Q: A phenylalanine sits in a loop beside a cluster of leucines on our target, alpha-related fimbriae minor subunit 1 from Yersinia. How does this 63-residue minibinder meet that site?

Target: MKKTLLSIITMATLVGSMAAYAAPMEKEIPVSVTINGVMSLTDDKDVDISSLTLGYDAIDKKHTLVQPIKITSNTGNKVNVVVNEALVLAEKDDTSKVFSGVEVKLGDEVLTLNQVKDFELIASAFKADLSITAKQPDDAASGEVYSGTLKLSIEAGV

Starting binder: DEEEEEQIPGIKYFDIAIFAPFEDPGNSEEKRRERREFIRETTERVRRKNERFEEERRRWAQQ

Here is the predicted structure of the unmutated complex.
């Protein structure tokens, strides 16, 4: 099962077509149609993103990543993006060791916890760089792995 | 548990695992293997969670 989300929504928009039209005289079935948006989030090659690894910049002593992404939606002219939970990068074996100054950007907008950011769709797509920067703790040591989960909610808007 | 949480219609949820590993040439092969396995397992857990979001929407759409 792929993480591609676009394939599900066709079924959601056709609920009314499951109902028989009332050609027989003795049976009438209410028909309703609900139009659900179809949205995806991929890299710039239409591949789902499950994980990303920050690189280390020894000059600035920061971990950074720039990942081109694409958000598509078949409804609306905007997408509303919100971060559901603060991104915390914690050490695998000692969760009290965390990165500081974690900043997530999408395009020119810093994504802050529970603040909705709007992005315009052009030809049903928004293309931008997802950027993450963070600073390792002073006591970070070789062999450690810091990790966390970036949790996004995306809604079509107008 | 978020794995059992029902999605709000019209909202798409995407989880992405973020890693910042520290590599040291002096680390033993066992330590390097453990880090690779942790990254692999965490990535797969996130991928499966995203798949469960998608499966729940399909069941929802069939009501």
């Amino acid at each position: 099962m792929k993480k591609t989300l676009l394939s599900i929504i066709t079924m959601a928009t056709l609920v009314g077509s499951m109902a028989a039209y009332a050609a027989p005289m003795e049976k009438e079935i209410p028909v309703s149609v609900t139009i659900n948006g179809v949205m995806s989030l991929t890299d710039d090659k239409d591949v789902d993103i499950s994980s990303l690894t920050l690189g280390y910049d020894a000059i600035d002593k920061k971990h950074t990543l720039v990942q081109p992404i694409k958000i598509t939606s078949n409804t609306g002219n905007k997408v509303n993006v919100v971060v559901n939970e603060a991104l915390v990068l914690a050490e695998k074996d000692d969760t009290s060791k965390v990165f500081s100054g974690v900043e997530v950007k999408l395009g020119d907008e810093v994504l802050t916890l529970n603040q909705v950011k709007d992005f315009e769709l052009i030809a049903s797509a928004f293309k931008a760089d997802l950027s993450i920067t963070a600073k390792q703790p002073d006591d970070a040591a070789s062999g450690e792995v810091y990790s966390g989960t970036l949790k996004l909610s995306i809604e079509a808007g107008v | 548990d978020e794995e059992e949480e029902e999605q709000i219609p019209g909202i798409k949820y995407f989880d992405i695992a973020i890693f910042a590993p520290f590599e040291d040439p002096g680390n033993s092969e066992e330590k390097r293997r453990e880090r690779r396995e942790f990254i692999r397992e965490t990535t797969e857990r996130v991928r499966r969670k995203n798949e469960r979001f998608e499966e729940e929407r399909r069941r929802w759409a069939q009501q």

A: It lays a strand between two target strands, hydrogen bonding to both backbones. Binder Ala20 faces that phenylalanine, target Phe99, while binder Ile18 sits among the leucines and a helix lies alongside. All structures and binding effects here are computed, so experiments might show something different.

Q: The first round is I11L/A20D/P21F. What do those positions touch, and what happens?

A: Binder Ile11 touches target Ser153 and Glu155, Ala20 meets target His63 and Phe99, and Pro21 meets target Thr53 and Val145. Predicted binding is about the same, so the start remains the template, the best design so far. The pose shifts and Asp20 hydrogen bonds to target His63, but hydrogen bonds disappear elsewhere, perhaps cancelling any benefit.

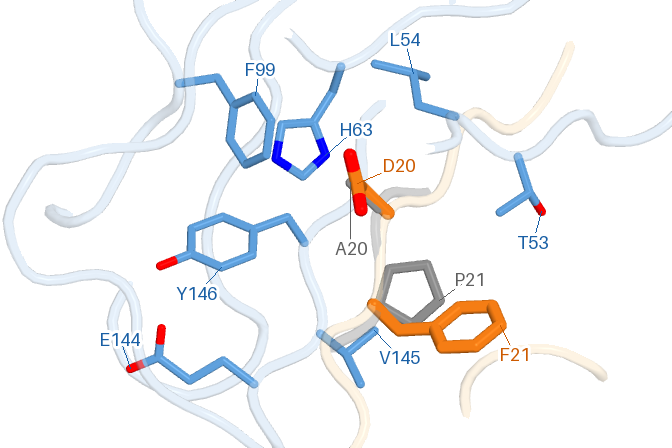
A20D and P21F near target His63, Phe99 and Val145, with old side chains gray, new ones orange and target residues blue. Only one of the repeated predictions is pictured each time, with dashes for its possible hydrogen bonds; the text counts only contacts that most of the models share.

Q: What about Y13W/A17T/E54Y?

A: In the binder strand, Tyr13 rests on target Ser153 and Ala17 on target Ser51; helix residue Glu54 has no lasting contact. The predicted loss is large. No reliable pose emerges, so crowding by the branched threonine between the strands is only a guess.

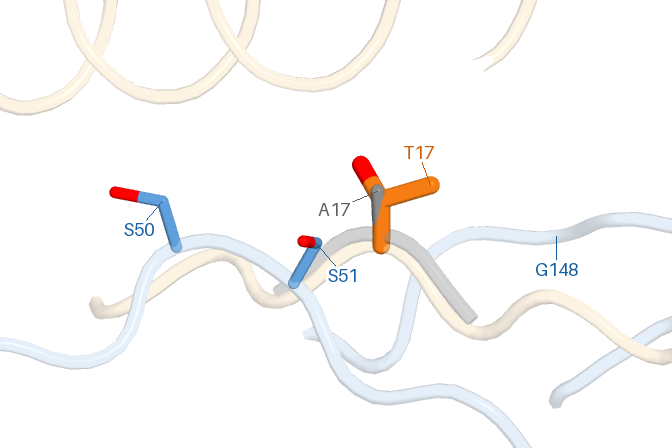
A17T beside target Ser50, Ser51 and Gly148.

Q: And R47H alone?

A: Arg47, on the binder helix, grazes target Ser50. The prediction hardly moves. Histidine hydrogen bonds to that serine, which may be worth little where water can do the same job.

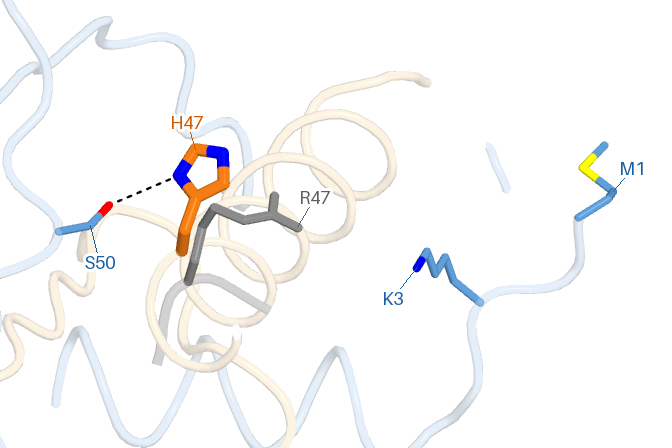
R47H with target Met1, Lys3 and Ser50.

Q: What does N27L do?

A: Binder loop residue Asn27 only brushes target Ser142 and Gly143. This mutation brings a predicted gain and enters the template. Leucine settles against target Gly143, and binder Lys12 gains a hydrogen bond to the backbone of target Met39. Glycine leaves its backbone exposed, and a nonpolar side chain plausibly covers it better.

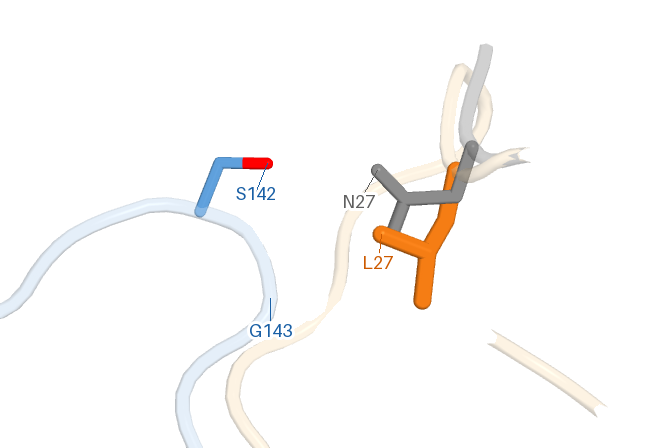
N27L near target Ser142 and Gly143, with the old binder laid onto the new pose.

Q: How does E6A/F19W/E23D fare?

A: Binder Phe19 lies against target Ser51, Thr53 and Ser147. In the binder loops, Glu6 skims target Lys2 and Glu23 has no stable partner. A large loss is predicted, with no dependable pose. Tryptophan is the natural suspect, being in the paired strand, but this round doesn't isolate it.

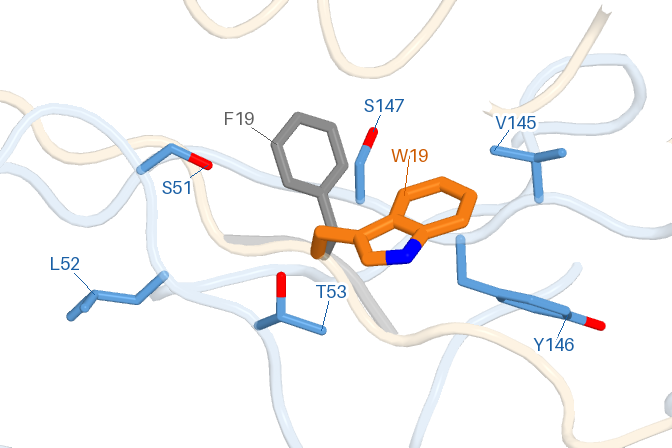
F19W among target Ser51, Thr53 and Ser147.

Q: What comes of F14T/F22R?

A: Binder Phe14 touches target Ser40, Leu41 and Ile154, while Phe22, at the strand's end, covers target Gln136 and Ala140 through Ser142. The pair gives a large predicted gain and is carried forward. Thr14 keeps its backbone bond to target Leu152 and now leans on it; Arg22 hydrogen bonds to the backbone of target Ala140. Shedding a bulky ring may help the strand settle, though either mutation could be responsible.

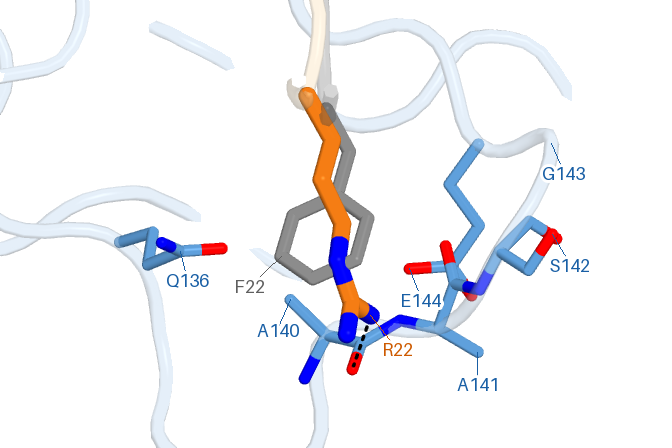
F22R beside target Gln136, Ala140 and Ala141.

Q: And E2D/I11R?

A: Both are in the binder's opening loop, where Glu2 has no regular contact and Ile11 meets target Ser153 and Glu155. Predicted binding stays level. Arg11 forms a salt bridge with target Glu155 but leaves the serine, possibly an even trade.

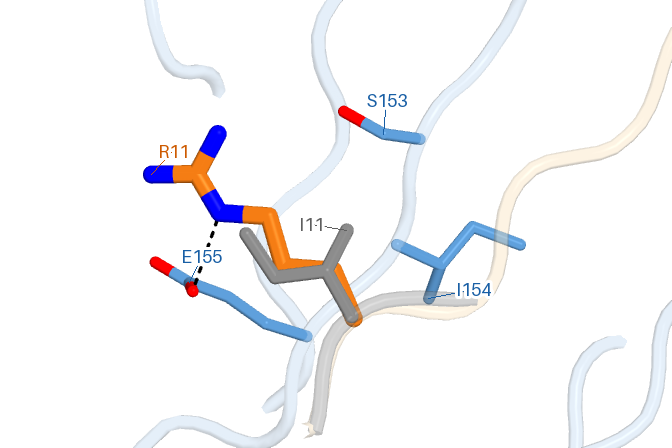
I11R near target Ser153 and Glu155.

Q: What happens with F19W/A61T?

A: Binder Phe19 still sits on target Ser51, Thr53 and Ser147, and helix residue Ala61 grazes target Val33, Thr34 and Asn36. The result is a large predicted loss. Trp19 keeps its backbone bonds but trades target Ser51 for Val145, and binder Phe38 loses target Ser147. Both tryptophan variants fare badly, suggesting that the larger ring disturbs the packing where strand and helix meet, though neither tests it alone.

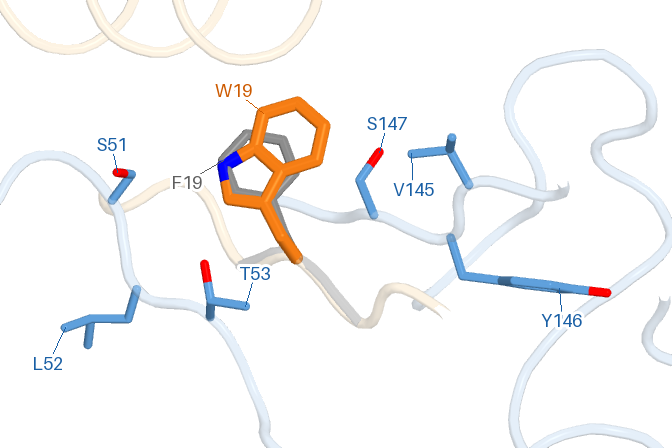
F19W with target Ser51, Val145 and Ser147.

Q: How about K12Y/F19H/R22F?

A: Binder Lys12 lies along target Met39 through Leu41 and Ile154, Phe19 on the same serines and threonine, and Arg22 at target Ala140 and Ala141. Neither gain nor loss is predicted, and the template stays. Tyr12 keeps most of those contacts, His19 hydrogen bonds to target Ser51, and Phe22 covers its former loop. A smaller ring seems tolerated at 19. Restoring Phe22 without evident cost also hints that position 14 drove the earlier gain, although compensation is possible.

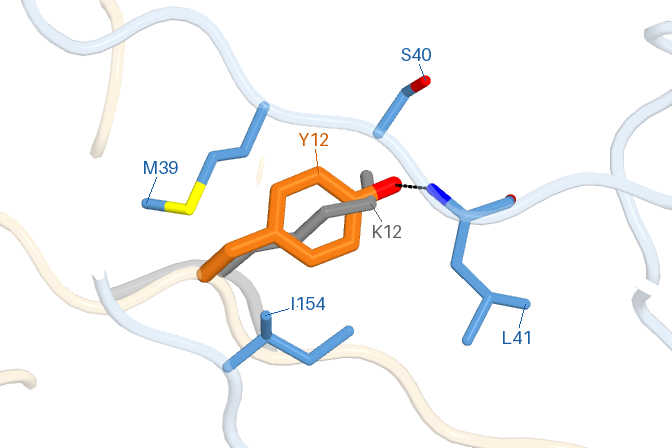
K12Y beside target Met39, Ser40 and Ile154.

Q: What does Y13A/R35K give?

A: Binder Tyr13 touches target Ser153, and helix residue Arg35 touches target Val145. This round shows a predicted loss. Lys35 still reaches the valine, but Ala13 scarcely reaches the serine, which binder Ile11 also loses. Uncovering that stretch of target strand is a plausible cause.

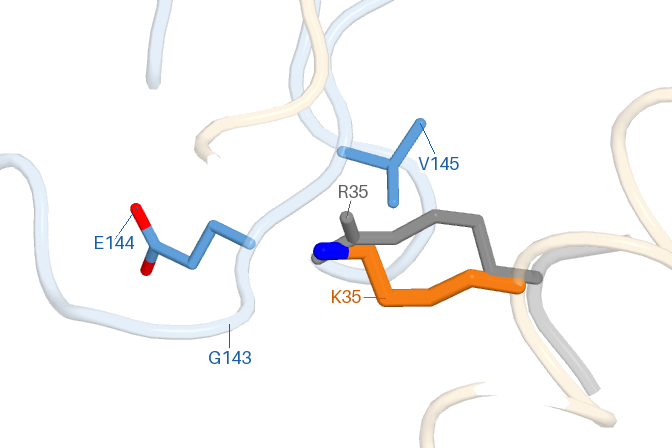
R35K near target Gly143, Glu144 and Val145.

Q: And R35Y/R47A/N50S, all on the binder helix?

A: Arg35 rests on target Val145, while Arg47 and Asn50 lightly touch target Ser50 and Ile49, respectively. Together the mutations produce a large predicted loss. Tyr35 and Ala47 keep similar contacts and Ser50 of the binder has no steady one, changes too small to explain the result.

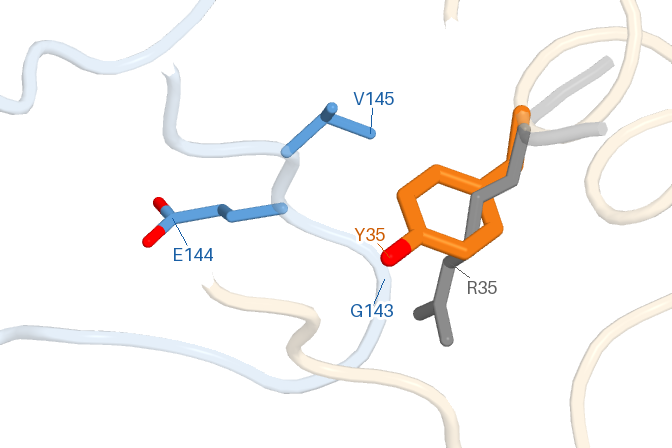
R35Y beside target Gly143 and Val145.

Q: Where does I11K/Y13Q/V46L land?

A: Binder Ile11 and Tyr13 share target Ser153, with Ile11 also on target Glu155; helix residue Val46 meets target Ser50. Here the prediction is a large loss. Lys11 keeps only the glutamate, Gln13 makes glancing contact, and Leu46 leaves its serine to brush target Thr149. Thinner cover over target Ser153 may matter again, as may the altered helix contact.

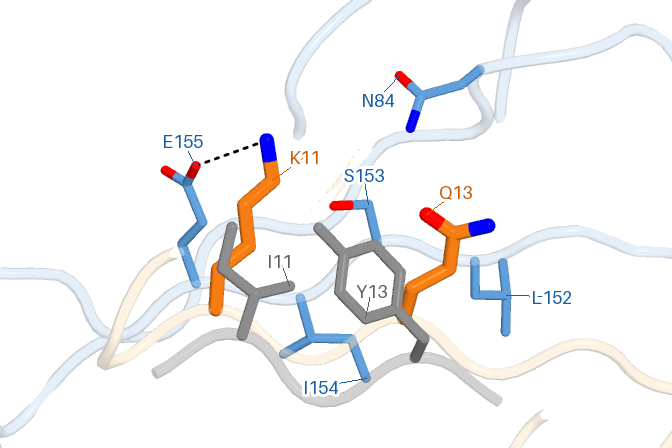
I11K and Y13Q near target Leu152, Ser153 and Glu155.

Q: What about I18N/A20W/D24H?

A: Binder Ile18 nestles among target Leu52, Leu87, Leu89, Ile132 and Leu150. Ala20 faces target Leu54, His63 and Phe99, and loop residue Asp24 hydrogen bonds to target Ser142 and Gly143. A large predicted loss follows, and the binder cannot be placed with confidence. Burying a polar amide in a hydrophobic pocket is usually costly, as is forcing tryptophan into an alanine's space, but the effects can't be separated.

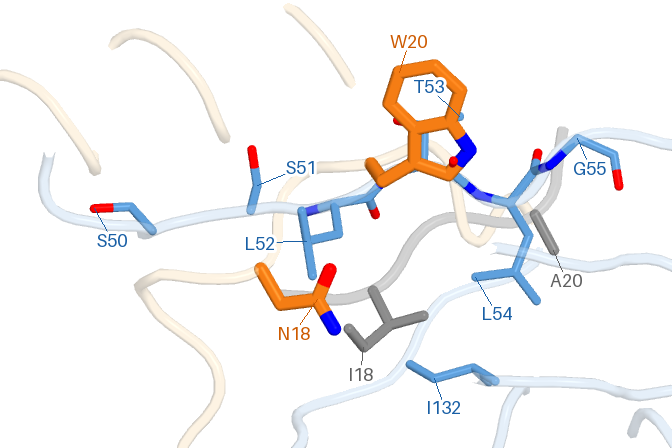
I18N and A20W near target Leu52, Leu54 and Ile132, with the variant laid onto the template's pose.

Q: How does T14V/R22L/R35I do?

A: Binder Thr14 pairs with target Leu152, Arg22 contacts target Ala140 and Ala141, and Arg35 touches target Val145. A predicted gain makes this the new template. Val14 keeps the backbone bond. Leu22 adds contact with target Gln136 and Tyr146 and backbone bonds to target Gly143 and Glu144, while Ile35 covers target Gly143 and Val145. Nonpolar side chains may seat this end of the strand more snugly than the arginines.

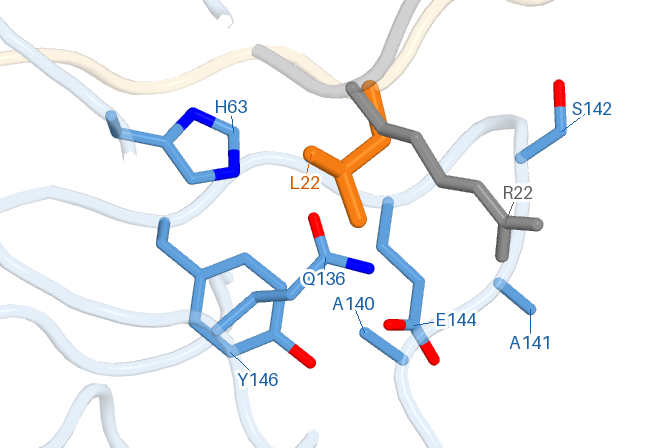
R22L among target Gln136, Ala140, Ala141 and Tyr146.

Q: And A20L/L22V/E23K?

A: Binder Ala20 touches target Leu54 and Phe99, Leu22 holds the contacts just described, and Glu23 skims target Ser142. The outcome is a predicted loss. Leu20 reaches further, adding target His63 and Leu89, but Val22 gives up target Gln136 and Ala140, and binder Pro21 loses target Val145. Extra bulk at 20 may displace the strand, or valine may be too short at 22.

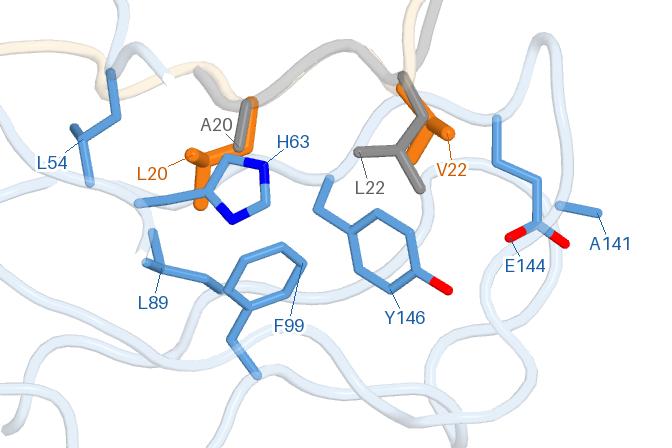
A20L and L22V near target Leu54, Phe99 and Tyr146.

Q: What follows from I11V/I18V?

A: Binder Ile11 lies on target Ser153 and Glu155, and Ile18 fills the leucine-rich pocket. Predicted binding is essentially unchanged, so the template keeps both isoleucines. Val11 retains its partners; Val18 loses target Leu52 and Leu150 but touches the rest of the pocket, which apparently accepts a slightly smaller hydrophobic residue.

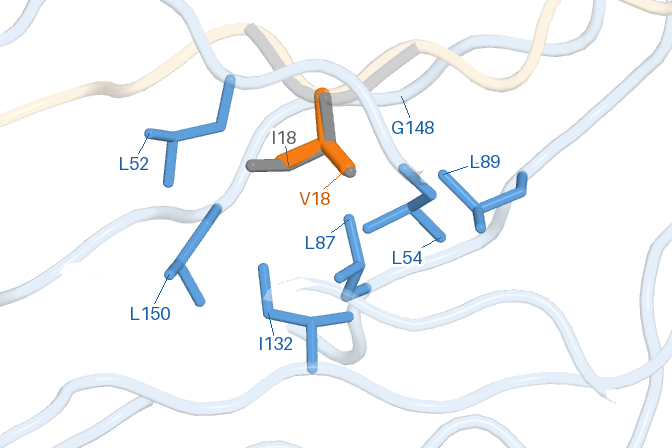
I18V among target Leu52, Leu87, Leu89, Ile132 and Leu150.

Q: What about V14T by itself?

A: Binder Val14 makes a backbone hydrogen bond with target Leu152. There is no appreciable predicted change, and valine stays. Threonine has a similar shape and keeps the bond. This suggests that the gain from T14V/R22L/R35I comes from position 22, position 35 or both.

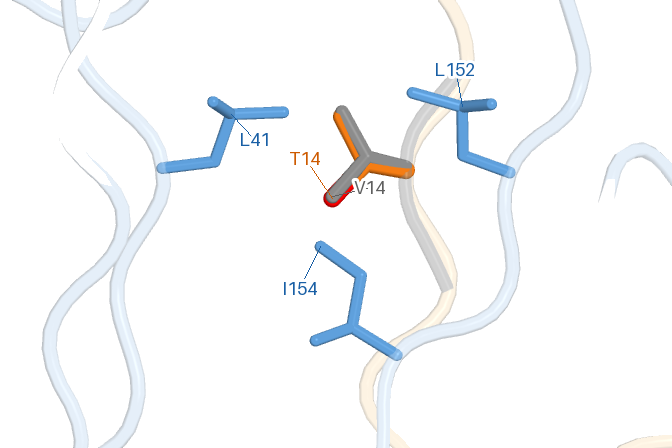
V14T beside target Leu41, Leu152 and Ile154.

Q: And A17Y/R57D?

A: Binder Ala17 touches target Ser51 and bonds to the backbones of its neighbors, while helix residue Arg57 hydrogen bonds to the backbone of target Gly37. The pair incurs a large predicted loss. Tyr17 reaches target Ser147 through Thr149, but Asp57 loses contact, and binder Phe38 and Thr43 lose their packing against target Ser147 and Ser50, respectively. The ring may wedge the helix away, and the missing arginine bond could contribute.

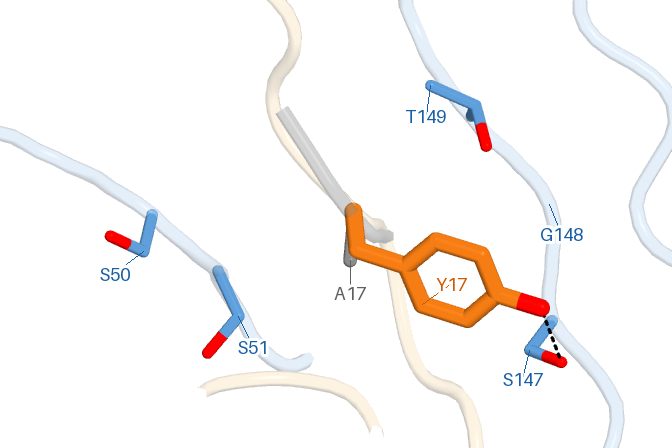
A17Y between target Ser51, Ser147 and Thr149.

Q: Which design ranks highest overall?

A: The template carrying F14V/F22L/N27L/R35I relative to the start. It shows a large predicted gain over that design, with a confidently modelled interface.

Its sequence: DEEEEEQIPGIKYVDIAIFAPLEDPGLSEEKRREIREFIRETTERVRRKNERFEEERRRWAQQ

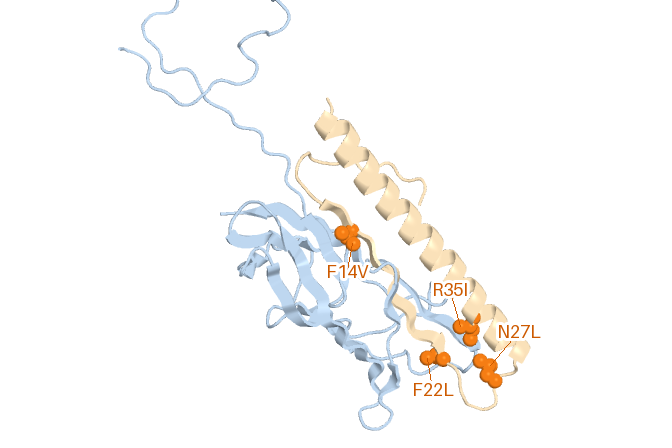
The whole complex, with the target pale blue, the binder pale orange and side chains that differ from the start as orange spheres.

Q: So what does this target want from a binder?

A: The predictions favor a strand, binder positions 12 to 22, whose backbone pairs with target Gly143 through Ile154 on one side and Ser50 through Leu54 on the other. Binder Ile16 and Ile18 supply the hydrophobic center, with valine tolerated at 18. The preferred designs keep alanine at 17 and 20, valine or threonine at 14, tyrosine at 13, and phenylalanine at 19, where histidine also appears acceptable. Around target Ala140 through Tyr146, they favor aliphatic side chains: binder Leu22, Leu27 and Ile35, of which only Leu27 is tested alone.

They disfavor larger residues at 17, bulky hydrophobic ones at 20, tryptophan at 19, a polar residue at 18 and replacing Tyr13, though each warning rests on combined mutations. An added hydrogen bond or salt bridge at the edge brings little predicted benefit, and extra contacts seem not to help when neighboring residues lose theirs.